Redesigning a minibinder against a bacterial Rrf2 family regulator

Our target was a bacterial Rrf2 family transcriptional regulator.

Target sequence: MRYTTRTEYGIICMMAMASKPEGALVTSKEIAARENYSVTYIEKILQALRAAHLVDAHHGNQGGYSLSRKPFEITVRQIIDALEGSTFDAFCEPEVREDIVCNHICLCGAKPVWKRTKELLDRFYDSITLETLAKSPAEAQSLIAHPNVILSPKGEESQRRDPSVAAATSG

Starting binder: GPLPGFSVAEFVAALLVQFVQSILRELYGEDDDEPEPPTPEQRRRRIARRVRLFLRFLEIALQ

The two are predicted to dock like this:
Amino acid sequence: MRYTTRTEYGIICMMAMASKPEGALVTSKEIAARENYSVTYIEKILQALRAAHLVDAHHGNQGGYSLSRKPFEITVRQIIDALEGSTFDAFCEPEVREDIVCNHICLCGAKPVWKRTKELLDRFYDSITLETLAKSPAEAQSLIAHPNVILSPKGEESQRRDPSVAAATSG
Amino acid sequence: GPLPGFSVAEFVAALLVQFVQSILRELYGEDDDEPEPPTPEQRRRRIARRVRLFLRFLEIALQ
């Protein structure tokens, strides 16, 4: 699977729109500011989602983006396909191995395993809608937002230990 | 299981393979479309979110 930064922010954009009241719009600037990320990159993602007919663009000063249909009508597989072209690529596929040199282009013994893996992921993600992923706007926001516990609750303890070294030398 | 014709173990294995590939891509810098490389803080946030999404997908697969 090509689960990349592009896919991750695609899911974030879709969940942000799903977390809004029906008819409310989300802007690329709004998402970029919340994520502390490039407006240009978010716009590229939204355009890919629009090209796949998953979102609608609205023009004007109060413009923005909204889902093209209800969250229960949009599957995770559709989002991944729009952004990556496939839910899974084996290492011997041209798109995956452009950075990996492989002298055995056809791994016939492994090819059925990778095909099976792609089939499993396609069926799994096609069974998951935005509504399945988060049953409410609040749950959608919790899933994609940075919770109060990021992997740095220890950061406060680390800061306290740094001053102890300075205190010992007393400059 | 969430789907007929496939075992829960098969879905979990497929999700695990996908998750490992996504973490390796983040750690070893295969990201073609970004205008700038991620800061260490951004990289940690991305990994944390991918873990959360993986656990959510795993939870759904186990229902």
């Amino acid at each position: 699977m090509r689960y990349t930064t592009r896919t991750e922010y695609g899911i974030i954009c879709m969940m942000a729109m799903a977390s809004k009241p029906e008819g409310a719009l989300v802007t690329s600037k709004e998402i970029a500011a919340r994520e502390n990320y490039s407006v240009t990159y978010i716009e590229k993602i939204l355009q890919a989602l629009r090209a796949a007919h998953l979102v609608d663009a609205h023009h004007g000063n109060q413009g923005g983006y909204s889902l093209s249909r209800k969250p229960f009508e949009i599957t995770v597989r559709q989002i991944i396909d729009a952004l990556e072209g496939s839910t899974f690529d084996a290492f011997c596929e041209p798109e995956v191995r452009e950075d990996i040199v492989c002298n055995h282009i056809c791994l016939c013994g492994a090819k059925p395993v990778w095909k099976r893996t792609k089939e499993l992921l396609d069926r799994f993600y096609d069974s998951i809608t935005l509504e399945t992923l988060a049953k409410s706007p609040a749950e959608a926001q919790s899933l994609i937002a940075h919770p109060n516990v990021i992997l740095s609750p220890k950061g406060e303890e680390s800061q306290r230990r740094d001053p102890s070294v300075a205190a010992a030398t007393s400059g | 299981g969430p789907l007929p014709g496939f075992s829960v173990a098969e879905f979990v294995a497929a999700l695990l393979v996908q998750f490992v590939q996504s973490i390796l891509r983040e750690l070893y810098g295969e990201d073609d479309d970004e205008p700038e490389p991620p800061t260490p803080e951004q990289r940690r946030r991305r990994i944390a979110r991918r873990v959360r999404l993986f656990l959510r997908f795993l939870e759904i697969a186990l229902q």

Every structure and outcome here came from computer prediction, with nothing measured in an assay.

We began with the binder substitutions L3Y/R50S. L3, in a loop, lay against target R123, while R50, in the second helix, touched target Y3, hydrogen-bonded to T5 and formed a salt bridge with E8. The prediction made this candidate a likely setback. The tyrosine hardly reached R123, and the serine kept only a hydrogen bond to E8. Losing arginine's reach and charge was a plausible cause, though both positions had changed.

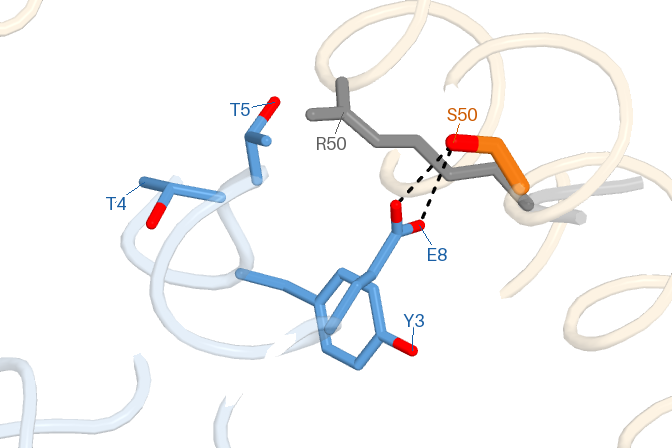
R50S near target Y3, T5 and E8, with the old side chain gray, the new one orange and target residues blue. Here and below, any dashes link polar atoms that lie close in one sampled model; the text counts only contacts that most of the models share.

Next came A14S/Q42N. A14, in the first helix, rested on target L120 and L121, and Q42 hydrogen-bonded to the backbone of target N36. This pair was predicted to bind about as tightly as the baseline, still our starting design. Serine kept both leucine contacts and asparagine had no steady partner, suggesting that the N36 bond mattered little.

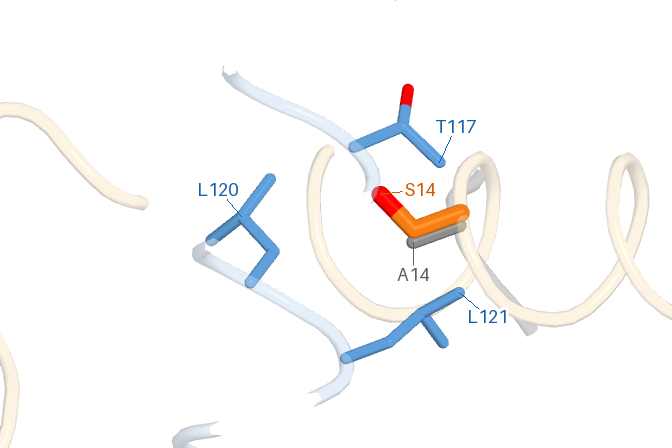
A14S beside target T117, L120 and L121.

In R44L/R56Q, the first arginine had no lasting target contact. The second hydrogen-bonded to the backbone of target T132 and L133 and leaned on L133 and L143. Incorporating these substitutions reduced predicted affinity. L44 also found no partner, while Q56 shifted to target E139 and S142. The shorter glutamine probably could not replace arginine's mix of backbone bonds and packing.

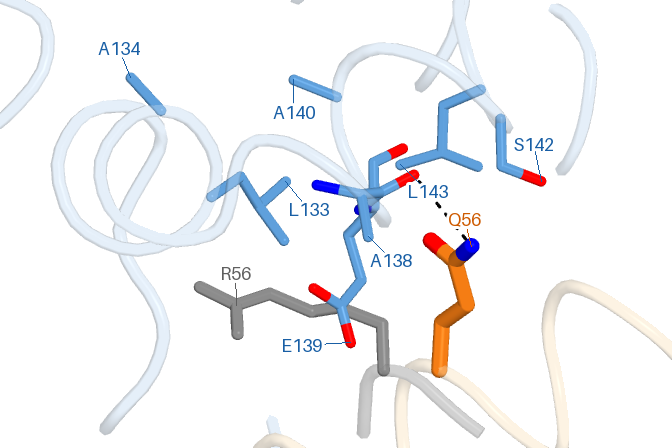
R56Q among target L133, E139, S142 and L143.

L3F/V17F replaced the leucine on target R123 and a valine that grazed target W114. Here the call on predicted binding was flat. F3 moved to target S127, and F17 settled against target F88 and W114. The new aromatic contacts looked attractive but brought no net gain.

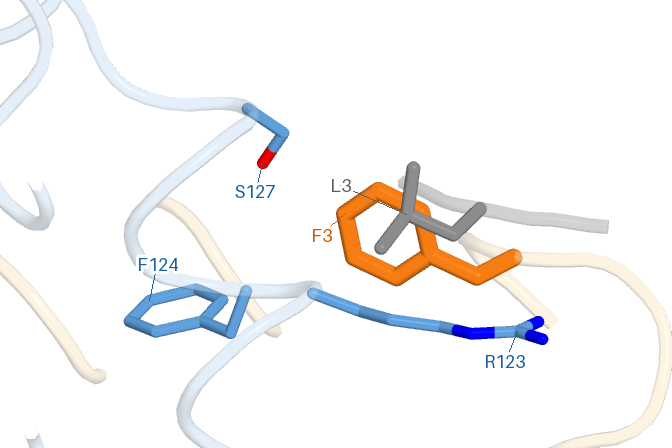
L3F near target R123, F124 and S127.

Then we came to Q18E/E26L, both in the first helix. Q18 touched target L121 and Y125 and hydrogen-bonded to the latter, while E26 only brushed target T5. Modelled binding barely changed. E18 gave up Y125 but bonded to the backbone of target M1, R2 and Y3, perhaps an even trade. L26 made no steady contact.

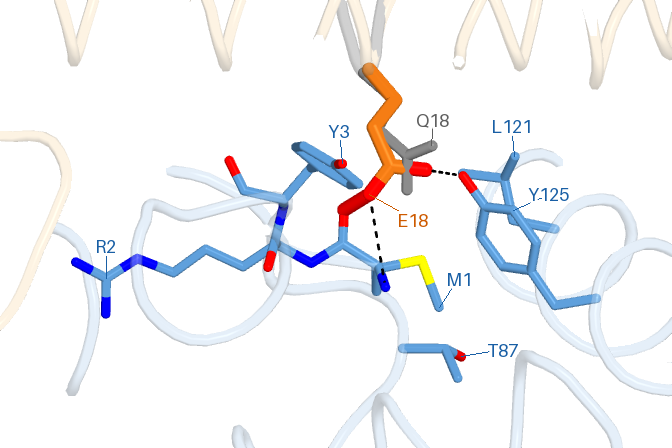
Q18E between target M1, R2, Y3, L121 and Y125.

F6W/E30R altered two loop residues. F6 lay across target R116, E119, L120 and R123, and E30 had no regular partner. The prediction was a wash. Tryptophan covered the same four residues and R30 remained unengaged, so the larger ring apparently found nothing extra to hold.

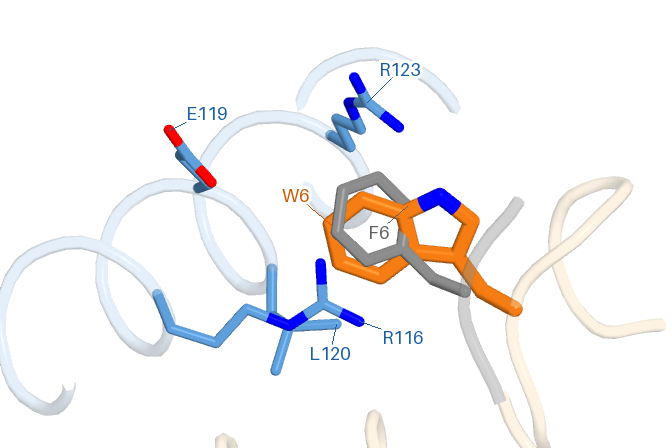
F6W against target R116, E119, L120 and R123.

E26D/R49Y paired the glutamate near target T5 with a much busier residue. Binder R49 formed salt bridges with target E8 and E35, touched I12, and hydrogen-bonded to H146 and the backbone of I144. This candidate was predicted to bind more loosely. D26 stayed marginal, and Y49 managed only a hydrogen bond to E35. The loss of that network seemed the likelier explanation.

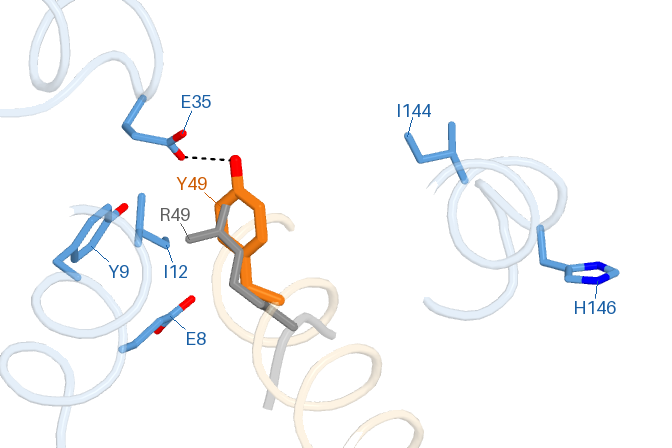
R49Y near target E8, I12, E35, I144 and H146.

R49F/I60V changed the same arginine, along with an isoleucine resting on target F124, I128 and T132. Incorporating them left predicted affinity about the same. V60 kept all three contacts, and F49 nestled against target E8, I12, L143 and I144. So the salt bridges were not indispensable. Nonpolar packing may have compensated for them in a way that the tyrosine had not.

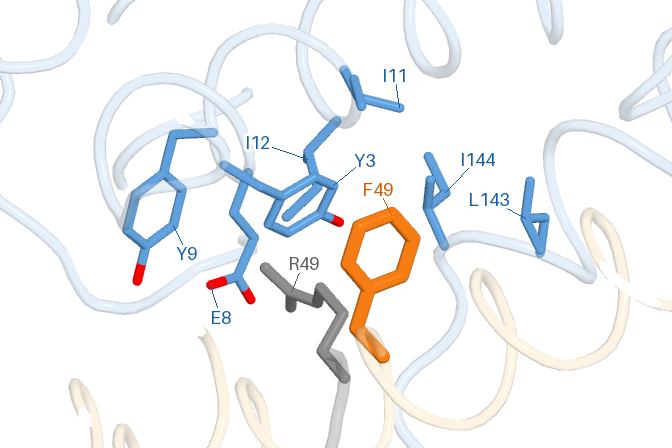
R49F among target E8, I12, L143 and I144.

With F11Y/R25L we returned to the first helix. F11 sat on target L120 and F124, and R25 lay close to target R2, another positive charge. The computed call was that binding went up, and this became the baseline. Y11 kept the same partners, while L25 only skimmed R2. Relief of charge repulsion was the natural inference, although the tyrosine might also have contributed.

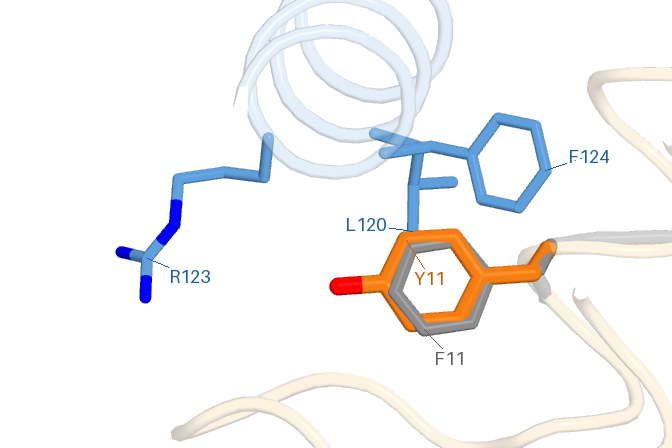
F11Y against target L120, R123 and F124.

Our next candidate was A14V/R56L, replacing the alanine on target L120 and L121 and the arginine bonded to the backbone of target T132 and L133. It hurt predicted binding. V14 added a contact with target T117, but L56 scarcely reached target L133 and S136. A second loss involving R56 suggested that its long, polar side chain mattered, though crowding by the valine remained possible.

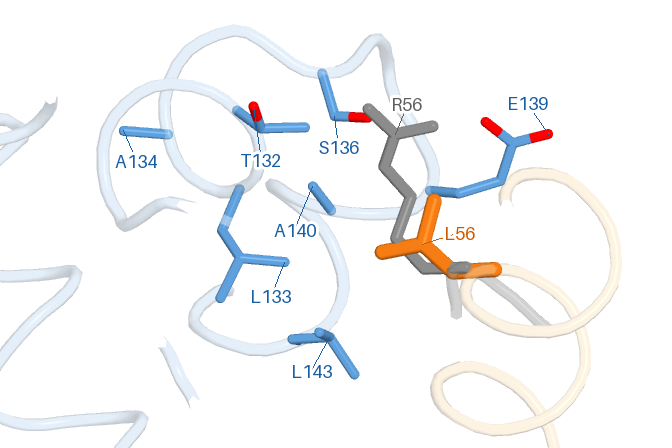
R56L near target T132, L133, S136 and L143.

Then came Q18H/L53F. In the baseline, Q18 touched target M1, Y3, L121 and Y125, with hydrogen bonds to Y125 and the T87 backbone. L53 touched only target L143. The pair was a predicted improvement and was carried forward. H18 preserved the packing and the Y125 bond, while F53 extended to target E8, I11 and I12. The larger ring probably filled space that leucine had left empty, but neither substitution was tested alone.

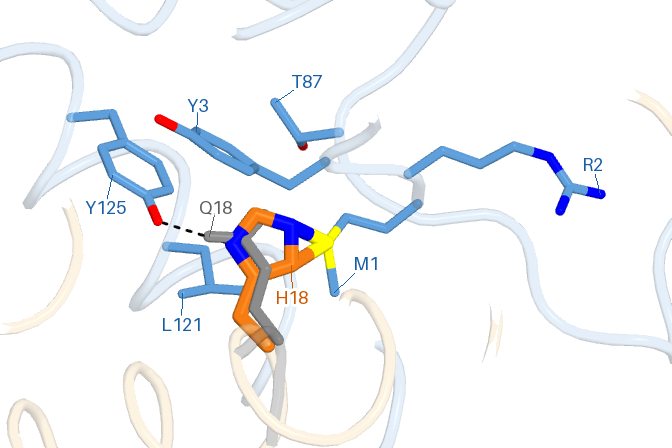
Q18H among target M1, Y3, T87, L121 and Y125.

A48V/R52V concerned the second helix. A48 touched target P147, and R52 lay on target L143 while bonding to the backbone of S142, L143 and A145. This version was expected to bind much like the baseline. V48 added target L151, and V52 touched L143 and I144. Nonpolar contact may again have offset lost polar bonds.

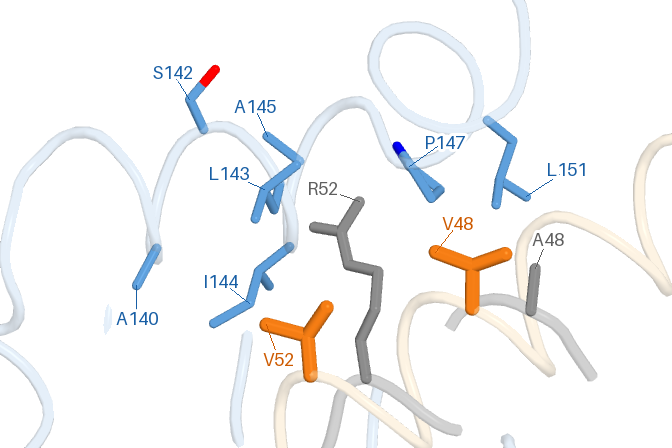
R52V and A48V near target L143, I144, P147 and L151.

F6A/S22V replaced the ring spanning target R116, E119, L120 and R123, and a serine that touched target Y3 and bonded to its backbone. Incorporating both did little to modelled affinity. A6 retained just a faint contact with L120, and V22 stayed against Y3 without the bond. For all its contacts, F6 appeared dispensable, perhaps because binder Y11 now reached R123.

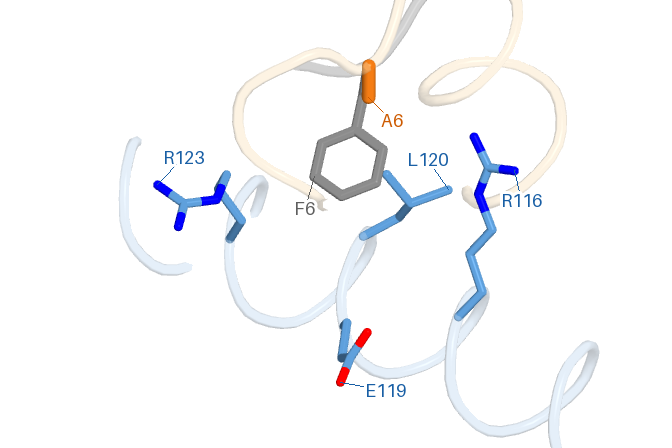
F6A beside target R116, E119, L120 and R123.

H18Y/S22V combined that serine substitution with a change to the histidine, which touched target M1, Y3, L121 and Y125 and hydrogen-bonded to Y125. The call was that predicted binding fell sharply. Y18 lost M1, L121 and the hydrogen bond, and V22 hardly met Y3. Since S22V had been tolerated in the previous candidate, suspicion fell on a tyrosine too bulky for the site, alone or together with the valine.

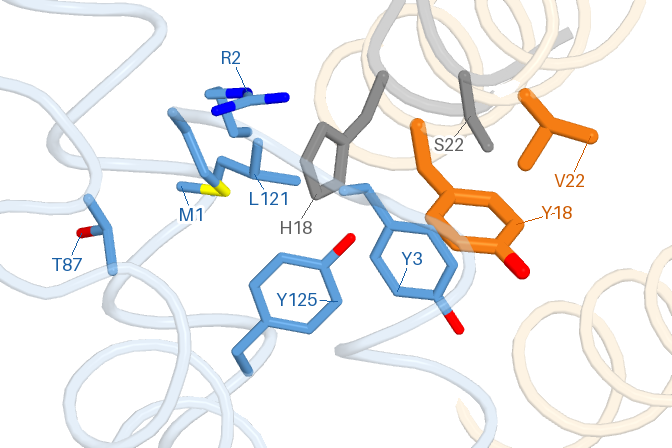
H18Y and S22V near target M1, Y3, L121 and Y125.

We turned to R52Y/R56E. R52 bonded to the target backbone at S142, L143 and A145. In this baseline, R56 bonded to the backbone of target T132, touched L143 and formed a salt bridge with E139, though it also lay near the positive K135. The substitutions weakened computed binding. Y52 rested on target A140, L143 and I144, but E56 only grazed S136 and A140. Putting an acid where arginine had paired with E139 probably did the harm.

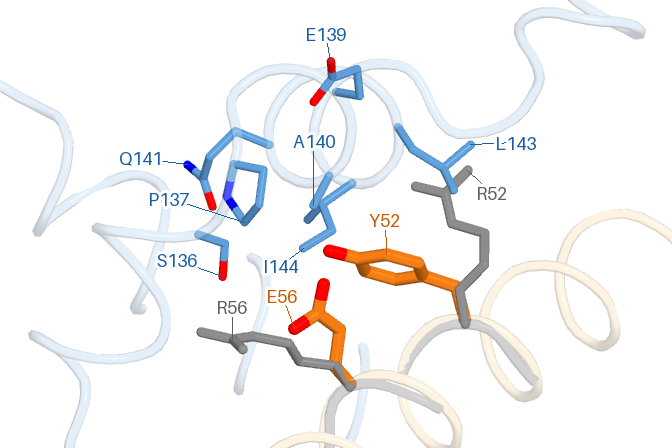
R52Y and R56E near target S136, E139, A140, L143 and I144.

G29D/E41N changed a loop glycine with no steady target contact and a second-helix glutamate that just brushed target N148. Prediction marked it as a likely improvement, and it became the baseline. N41 had no stable partner, but D29 formed a salt bridge with target R2. Nearby, binder D31 met target Y41, and binder D33 paired with target K44. The acidic loop seemed to have engaged the target's positive charges, though E41N could not be excluded as a contributor.

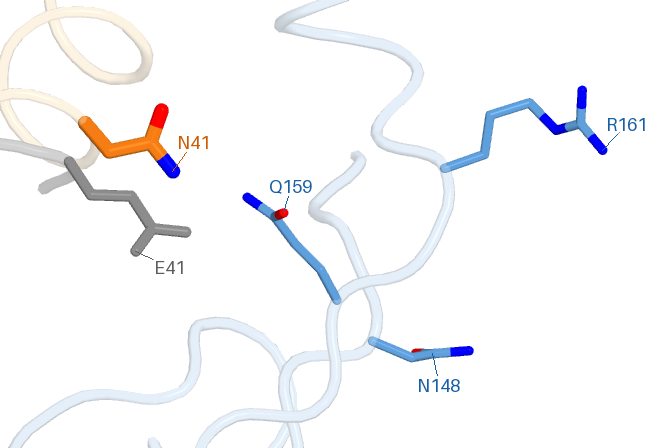
E41N near target N148, Q159 and R161.

In Q21Y/R50Y, the glutamine had only glancing contact with target M1 and R2. The arginine touched target Y3, T4 and E8, hydrogen-bonded to T5 and formed a salt bridge with E8. This candidate was predicted to bind far more loosely. Y21 remained peripheral. Y50 kept Y3, T4 and T5 but lost E8, and binder R49 lost its own bridge to E8. As with R50S, the result suggested that this glutamate needed a positive partner at binder position 50.

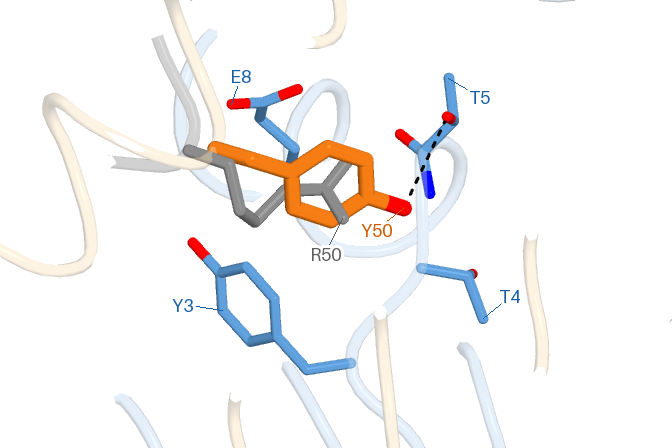
R50Y beside target Y3, T4, T5 and E8.

L15F/S22N replaced a leucine resting on target F124 and Y125 and the serine bonded to the backbone of target Y3. Incorporating them greatly reduced predicted affinity. N22 kept the serine's contacts, but F15 lost Y125, and binder E10, A14 and H18 each lost a packing partner. The larger ring may have pushed the first helix out of its seat, although the asparagine could have shared the blame.

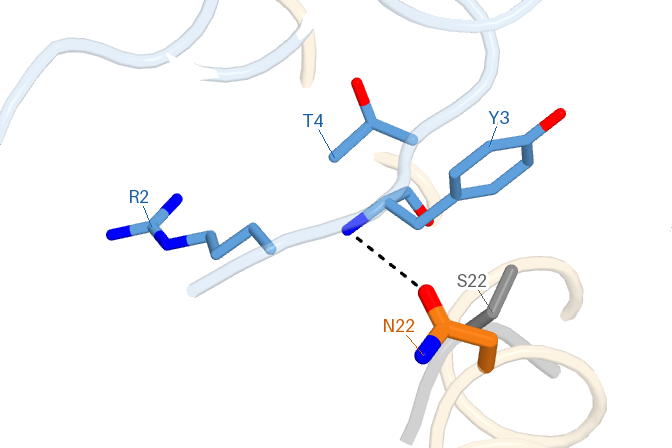
S22N beside target R2, Y3 and T4.

The best design overall carried F11Y/Q18H/R25L/G29D/E41N/L53F. It was predicted to bind far better than the starting binder, with a confidently modelled interface.

Final binder: GPLPGFSVAEYVAALLVHFVQSILLELYDEDDDEPEPPTPNQRRRRIARRVRFFLRFLEIALQ

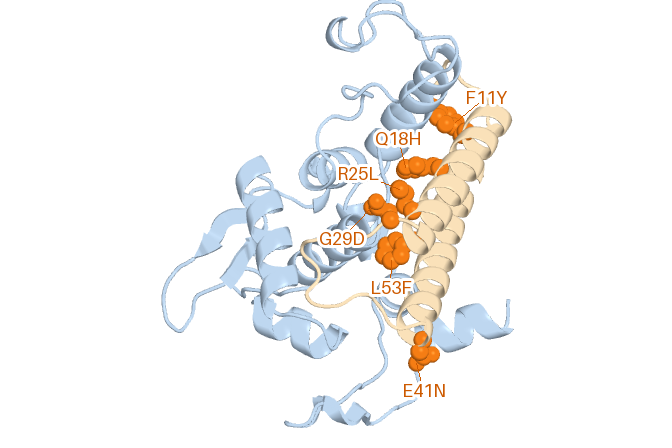
The whole final complex, with the target pale blue, the binder pale orange and side chains that differ from the start as orange spheres.

So what did this target want? The predictions favored nonpolar coverage of target L120, L121, F124, Y125 and I128, supplied by binder Y11, A14, L15, F57 and I60. They favored an aromatic at binder position 53, reaching toward target I11 and L143, and a moderately sized polar residue at 18, such as histidine bonded to target Y125. Since substitutions came in pairs, each preference remained an inference.

Among charged residues, the predictions favored arginine at binder position 50, facing target E8, and at 56, beside target L143. Every candidate that replaced either one fared worse. Binder position 49 accepted arginine or phenylalanine. Near target R2, the favored arrangement was a neutral residue at binder position 25 and an acid at 29, with binder D31 and D33 meeting target R6 and K44.

The things to avoid were a positive charge beside target R2, tyrosine at binder position 49 and, above all, bulky rings at 15 or 18. Extra bulk at binder positions 6 and 17 brought no predicted benefit.